# Shaping a minibinder against a Xanthomonas protein

The target is a putative toxin from Xanthomonas, and the sequence used here may be just one domain of it. The binding site is a largely helical surface, where exposed hydrophobic side chains are bordered by charged residues and loops.

Target: SDPALISDFHRAQGEHAEITLRASLELFLSQFGDGPGGALASAPAALMRGVASEIRVLDAIGEVKNTEKIVTSHGSTIPDFQNVRQVGEIKDTKRVSDTAQLKAQREHANNTGRDHVVVTGENTKVSKTVEQQSKVIRRDDLGPLK

Starting minibinder, 94 residues: SRERMIAIGFYLIYVFTLALYEGKSVDEAADEAEKAEEEYASGGKNIEKFLEKFAKYPEVIRKVIEVLEEIKEKKPNLREPIEKQIERLRKLLN

All structures and binding outcomes here come from computation, not measurement. Each round mutates the reference, meaning the best design so far, and is compared with it. Mutations always belong to the binder.

## The central face of helix 1

Round 1 makes I13→M, which is expected to leave affinity about unchanged. The isoleucine sits in binder helix 1 against target S24, L25, F28 and M48. Methionine, also hydrophobic but more flexible, reaches the same residues. The starting design remains the reference.

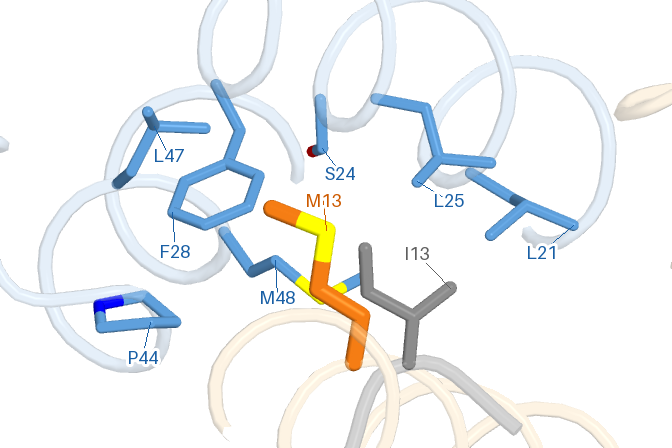
I13→M near target L25, F28 and M48, with the old side chain gray, the new one orange and the target's residues blue. Throughout, dashed lines are the polar contacts of just the one model drawn; a bond that most other predictions lack is treated as absent in the text.

In round 2, I13→V is also expected to bind about as well as the reference, and is not kept. The shorter valine holds on to target L25 and M48 but no longer reaches S24 or F28, at no apparent cost in this background.

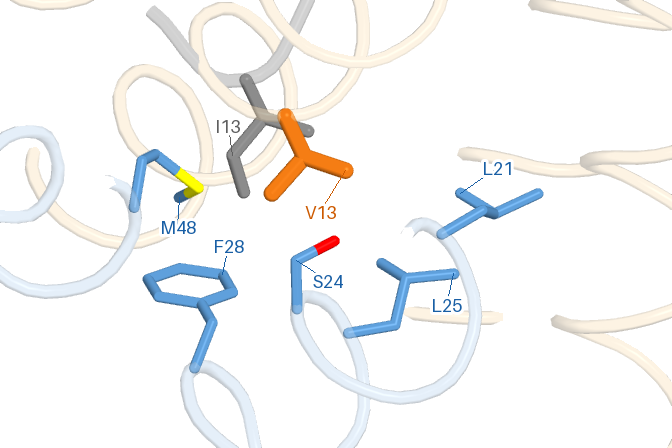
I13→V beside target S24, L25, F28 and M48.

Round 3 combines F16→L/L20→D/E34→D and is expected to reduce affinity sharply. In the reference, F16 rests on target T20 and M48, L20 on target A17 and T20, and E34 forms a salt bridge with target R49. The variant has no reliable modelled pose. Burying an aspartate in place of leucine could be costly, but the three effects cannot be separated.

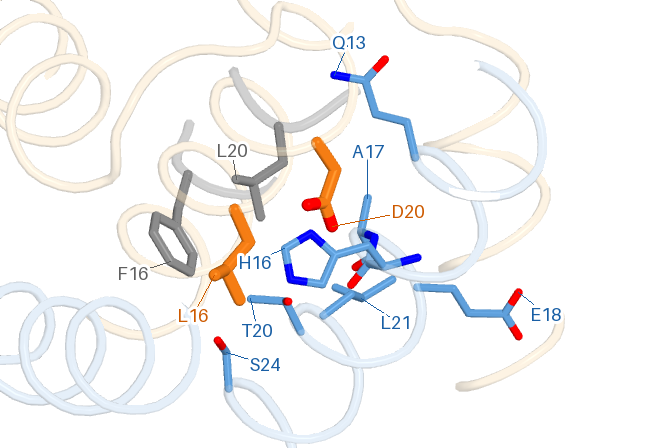
F16→L and L20→D, overlaid on the reference pose, near target A17, T20 and L21.

## The edges and anchors of helices 1 and 2

I6→K, in round 4, is expected to enhance affinity. Isoleucine touches target F32, while lysine touches both F32 and L40, and binder F10 now reaches F32 too. Lysine may suit this edge because its carbon chain can cover hydrophobic groups while its charge stays in water. This becomes the reference.

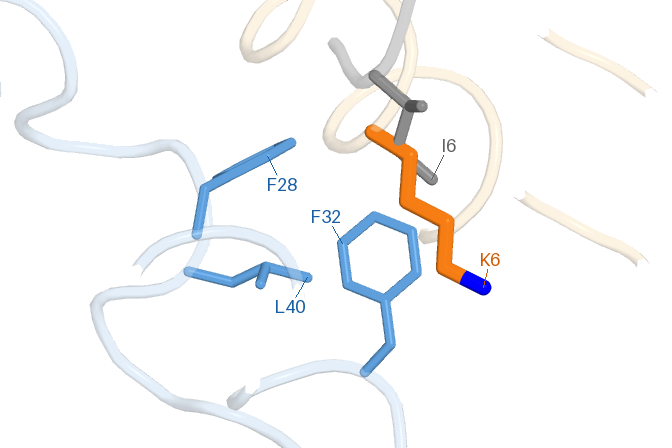
I6→K with target F28, F32 and L40.

Round 5 tries E37→I, and the result is expected to be a much weaker binder. In the reference this helix 2 glutamate only grazes target S42, yet with isoleucine the binder cannot be placed with confidence. So faint a contact does not explain the loss.

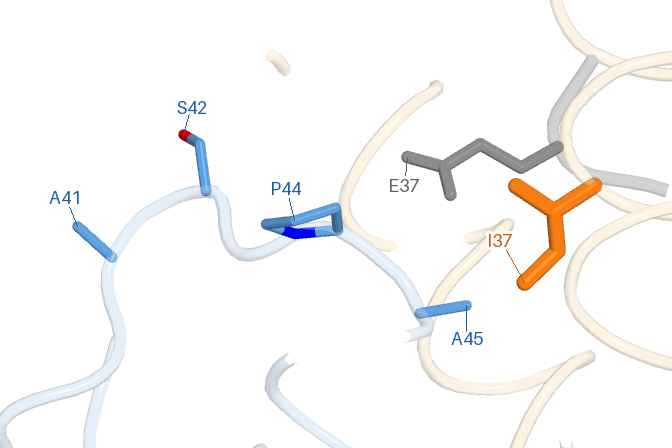
E37→I near target S42, P44 and A45.

With K6→M/F16→L/K24→E, round 6 is expected to reduce affinity greatly. Methionine keeps target F32 but loses L40. Leucine only skims the surface where F16 lay against target M48, R49 and A52, and the backbone hydrogen bond from position 24 to target Q13 disappears. Any of these could contribute.

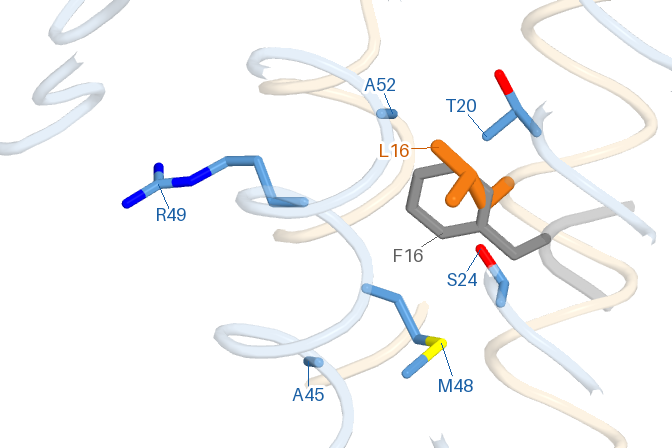
F16→L among target M48, R49 and A52.

Round 7 brings F10→Q/L20→I/Y21→Q, expected to give a far weaker binder. F10 had covered target L25, F28, L29 and F32, while L20 and Y21 lay around target A17. No dependable pose emerges. Trading two aromatic rings for polar amides plausibly strips away nonpolar packing, though no mutation is tested alone.

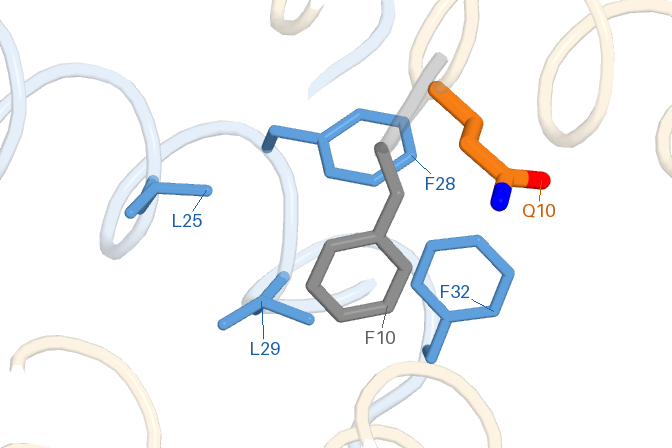
F10→Q facing target L25, F28, L29 and F32.

For F10→M/I13→L/D27→W in round 8, affinity is expected to stay about level. M10 retains only target L25 and F28, and L13 only target M48. Tryptophan gives up the salt bridge from D27 to target R49, but spreads over R49, D92 to K94 and G143 to L145, hydrogen bonding to D92. Gains there may offset the thinner central packing. The reference stands.

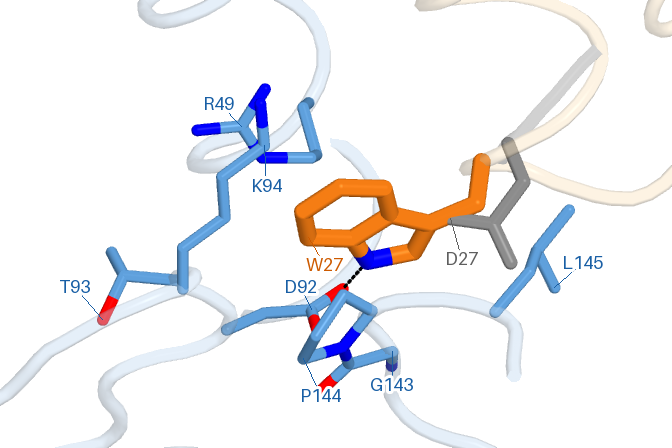
D27→W among target R49, D92, K94 and L145.

Round 9 changes F16→H alone, which is expected to reduce affinity. Phenylalanine contacts target M48, R49 and A52, whereas histidine keeps only M48. The smaller, more polar ring probably fills this spot less well, and salt bridges gained from binder D31 and E34 to target R49 do not make up for it.

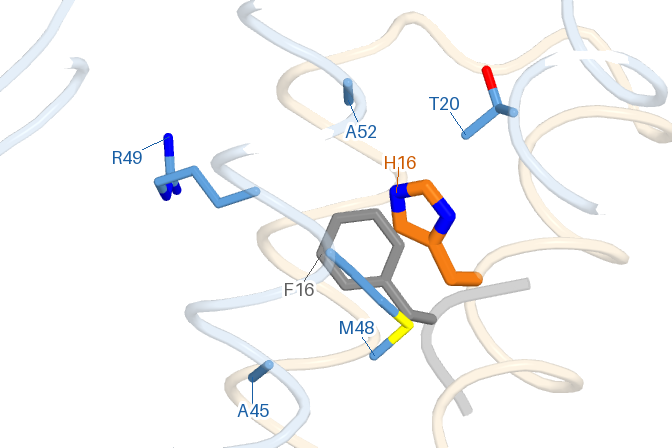
F16→H beside target M48, R49 and A52.

The T17→V/Y21→P/E37→M variant of round 10 is expected to bind far more weakly. In the reference, T17 meets target L21, Y21 meets target G14, A17 and E18, and E37 brushes target S42. The variant finds no trustworthy pose. Proline could disrupt the end of helix 1, but the other mutations may share the blame.

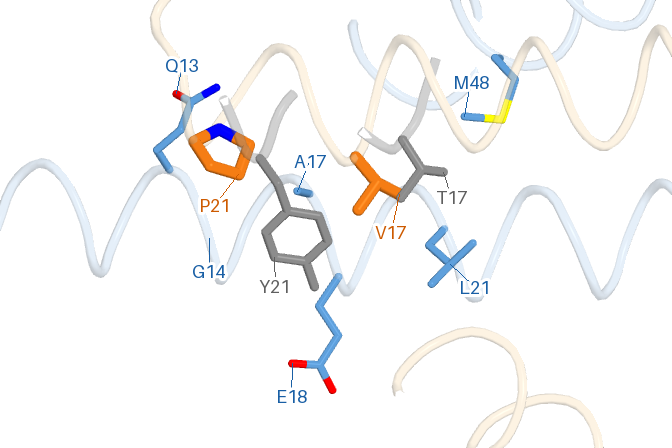
Y21→P and T17→V, overlaid on the reference pose, near target G14, A17, E18 and L21.

Round 11 repeats I13→V, now with K6 present, and it is expected to reduce affinity. Valine again keeps target L25 and M48 and loses F28. This time binder F10 also loses target L25, and binder F16 loses target R49. The contrast with round 2 suggests that the cost of a smaller side chain depends on the surrounding packing.

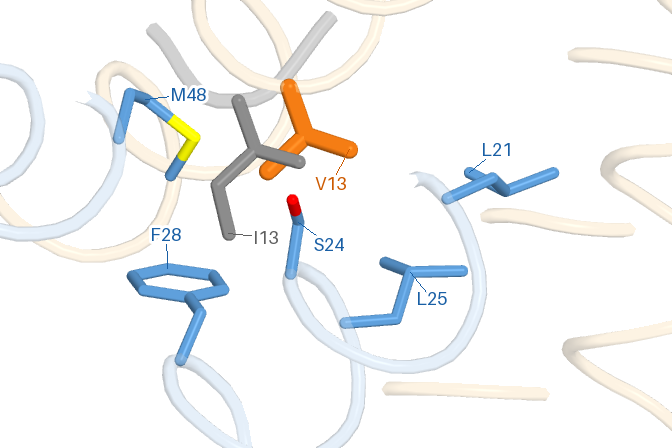
I13→V with target L25, F28 and M48.

K6→Y, in round 12, is expected to make little difference to affinity. Tyrosine stays on target F32 and trades L40 for L29. Neither a positive charge nor the L40 contact therefore seems essential here. Lysine stays in the reference.

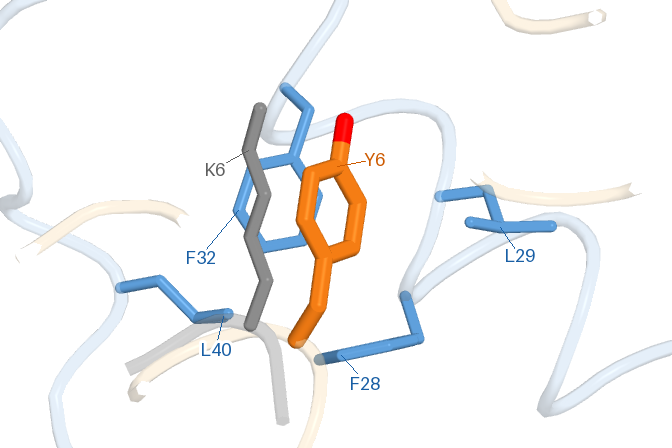
K6→Y near target L29, F32 and L40.

## Helix 2, the target's loops and the rim

Round 13 introduces M5→K/D27→A/I71→V, which is expected to enhance affinity greatly. Alanine gives up the aspartate's salt bridge to target R49 and contact with L145. Instead it nestles against target D141 and L142, with a backbone-to-backbone hydrogen bond to D141. A small, neutral residue may let helix 2 approach this acidic loop.

Meanwhile, position 5 moves from target A41 to light contact with F28 and F32, and V71 keeps target E26 but loses L25 and L29. This round cannot divide the credit, and all three mutations are carried forward.

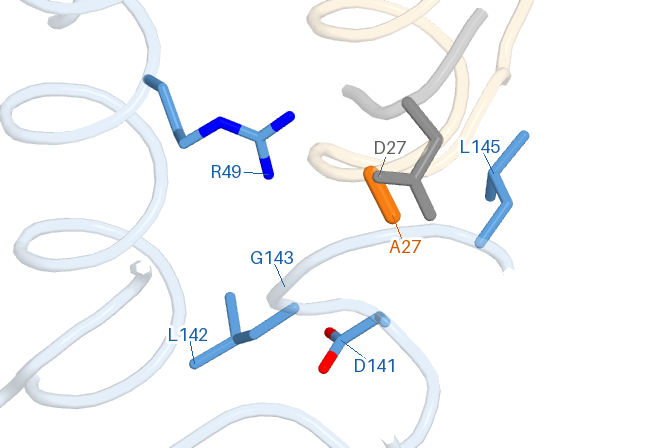
D27→A with target R49, D141 and L142.

In round 14, L12→V is expected to make a stronger binder. Leucine touches target P44, and valine touches both P44 and A45. Binder E37 now also lies against P44 and hydrogen bonds to the A45 backbone. The shorter side chain may let this corner close more snugly. The variant is the new reference.

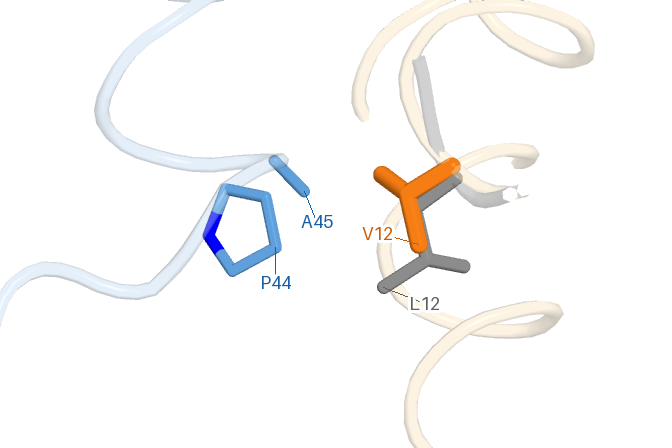
L12→V against target P44 and A45.

Round 15 restores the aspartate with A27→D, and affinity is expected to fall steeply. The salt bridge to target R49 returns, but position 27 loses target D141 and L142, and binder S25 and V26 also let go of that loop. This isolates alanine's value: the close fit to the loop appears to be worth more than the salt bridge.

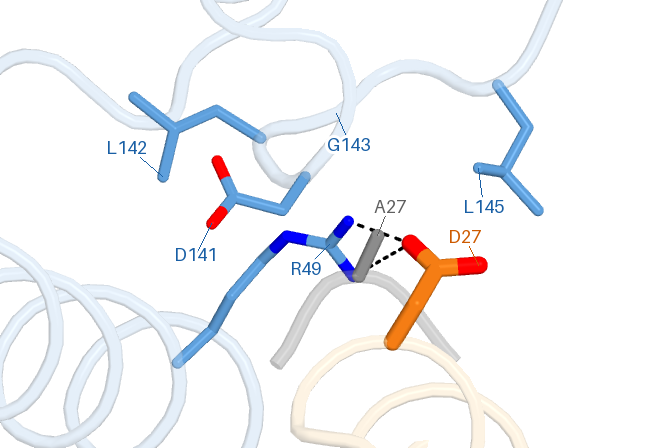
A27→D near target R49, D141, L142 and L145.

V12→T/E28→N/E37→Q, in round 16, is expected to yield a weaker binder. The mutated positions keep their contacts: T12 with target P44 and A45, N28 faintly with target L145, and Q37 with target P44 and the A45 backbone. Binder E34 does lose its salt bridge to target R49, but the contacts single out no one mutation as the cause.

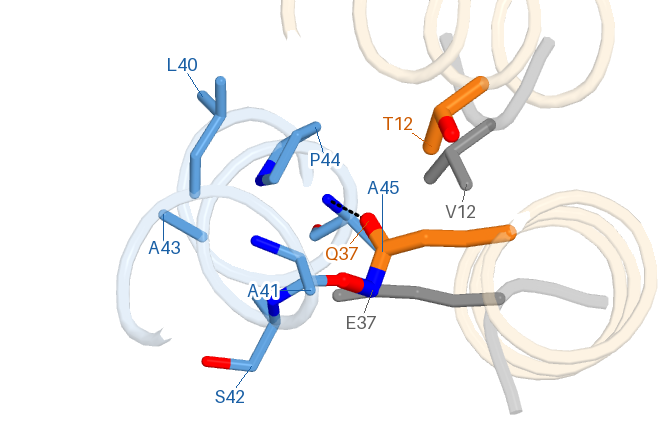
E37→Q and V12→T around target P44 and A45.

Round 17 tests R2→N, with essentially no change in affinity expected. Arginine at the start of helix 1 only brushes target F32 and G33. Asparagine settles against F32 without evident benefit, and the reference is retained.

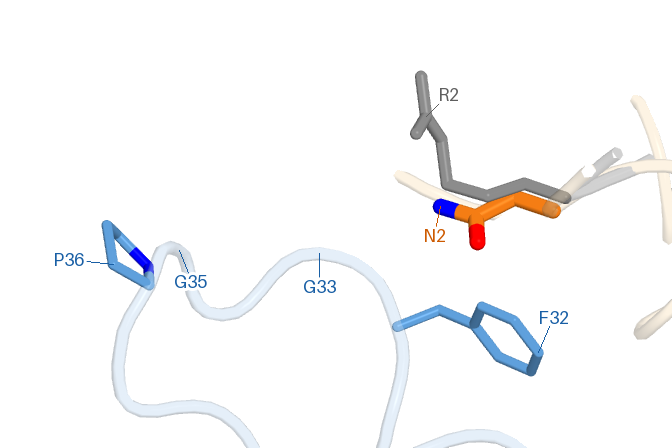
R2→N beside target F32 and G33.

Round 18 returns to E37→I, which is expected to reduce affinity severely. Here the glutamate lies on target P44 and hydrogen bonds to the A45 backbone. Isoleucine, which has no polar group, hardly reaches A45, and binder S25 and V26 lose their contacts with target D141 and L142. Since round 5 went the same way without that hydrogen bond at stake, the bond is probably only part of the explanation.

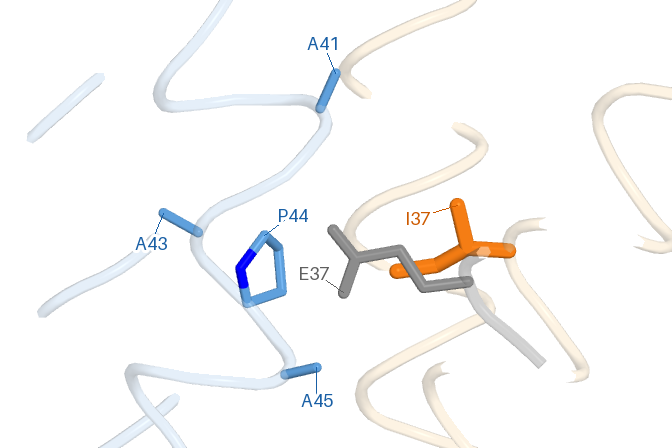
E37→I near target P44 and A45.

## The whole interface

The best design is the one from round 14, carrying M5→K/I6→K/L12→V/D27→A/I71→V. It has a confidently modelled interface and is expected to be a much stronger binder than the starting design.

Final sequence: SRERKKAIGFYVIYVFTLALYEGKSVAEAADEAEKAEEEYASGGKNIEKFLEKFAKYPEVIRKVIEVLEEVKEKKPNLREPIEKQIERLRKLLN

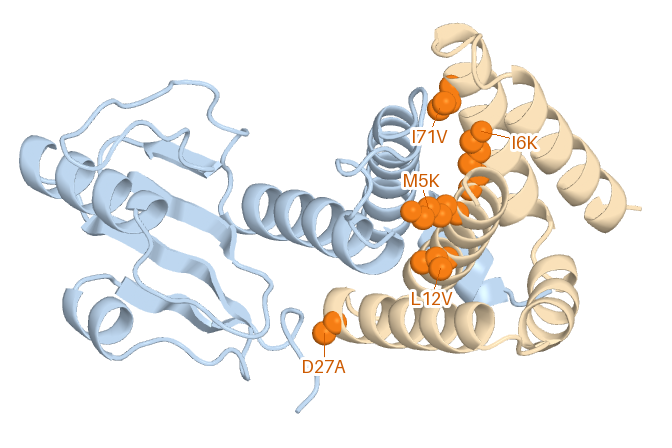
The final complex, with the target pale blue, the binder pale orange and side chains that differ from the start as orange spheres.

The predictions favor a hydrophobic core on binder helix 1: F10 on target L25 and L29, I13 on target L25, F28 and M48, and F16 on target M48, R49 and A52. L20 and Y21 extend it over target A17, though neither was tested alone. Binder V64, V67 and L68 cover target L21 and L25, while K63, E70 and K74 pair with target E18, R22 and E26; these positions were never varied.

Around that core, the predictions favor lysine or tyrosine at binder position 6 beside target F32, compact valine at 12 against target P44 and A45, small neutral alanine at 27 against target D141 and L142, and glutamate at 37 near target A45. They argue against aspartate at 27, isoleucine at 37, histidine at 16 and, once K6 is present, valine at 13. Combinations that put polar residues or proline into the hydrophobic face are also best avoided.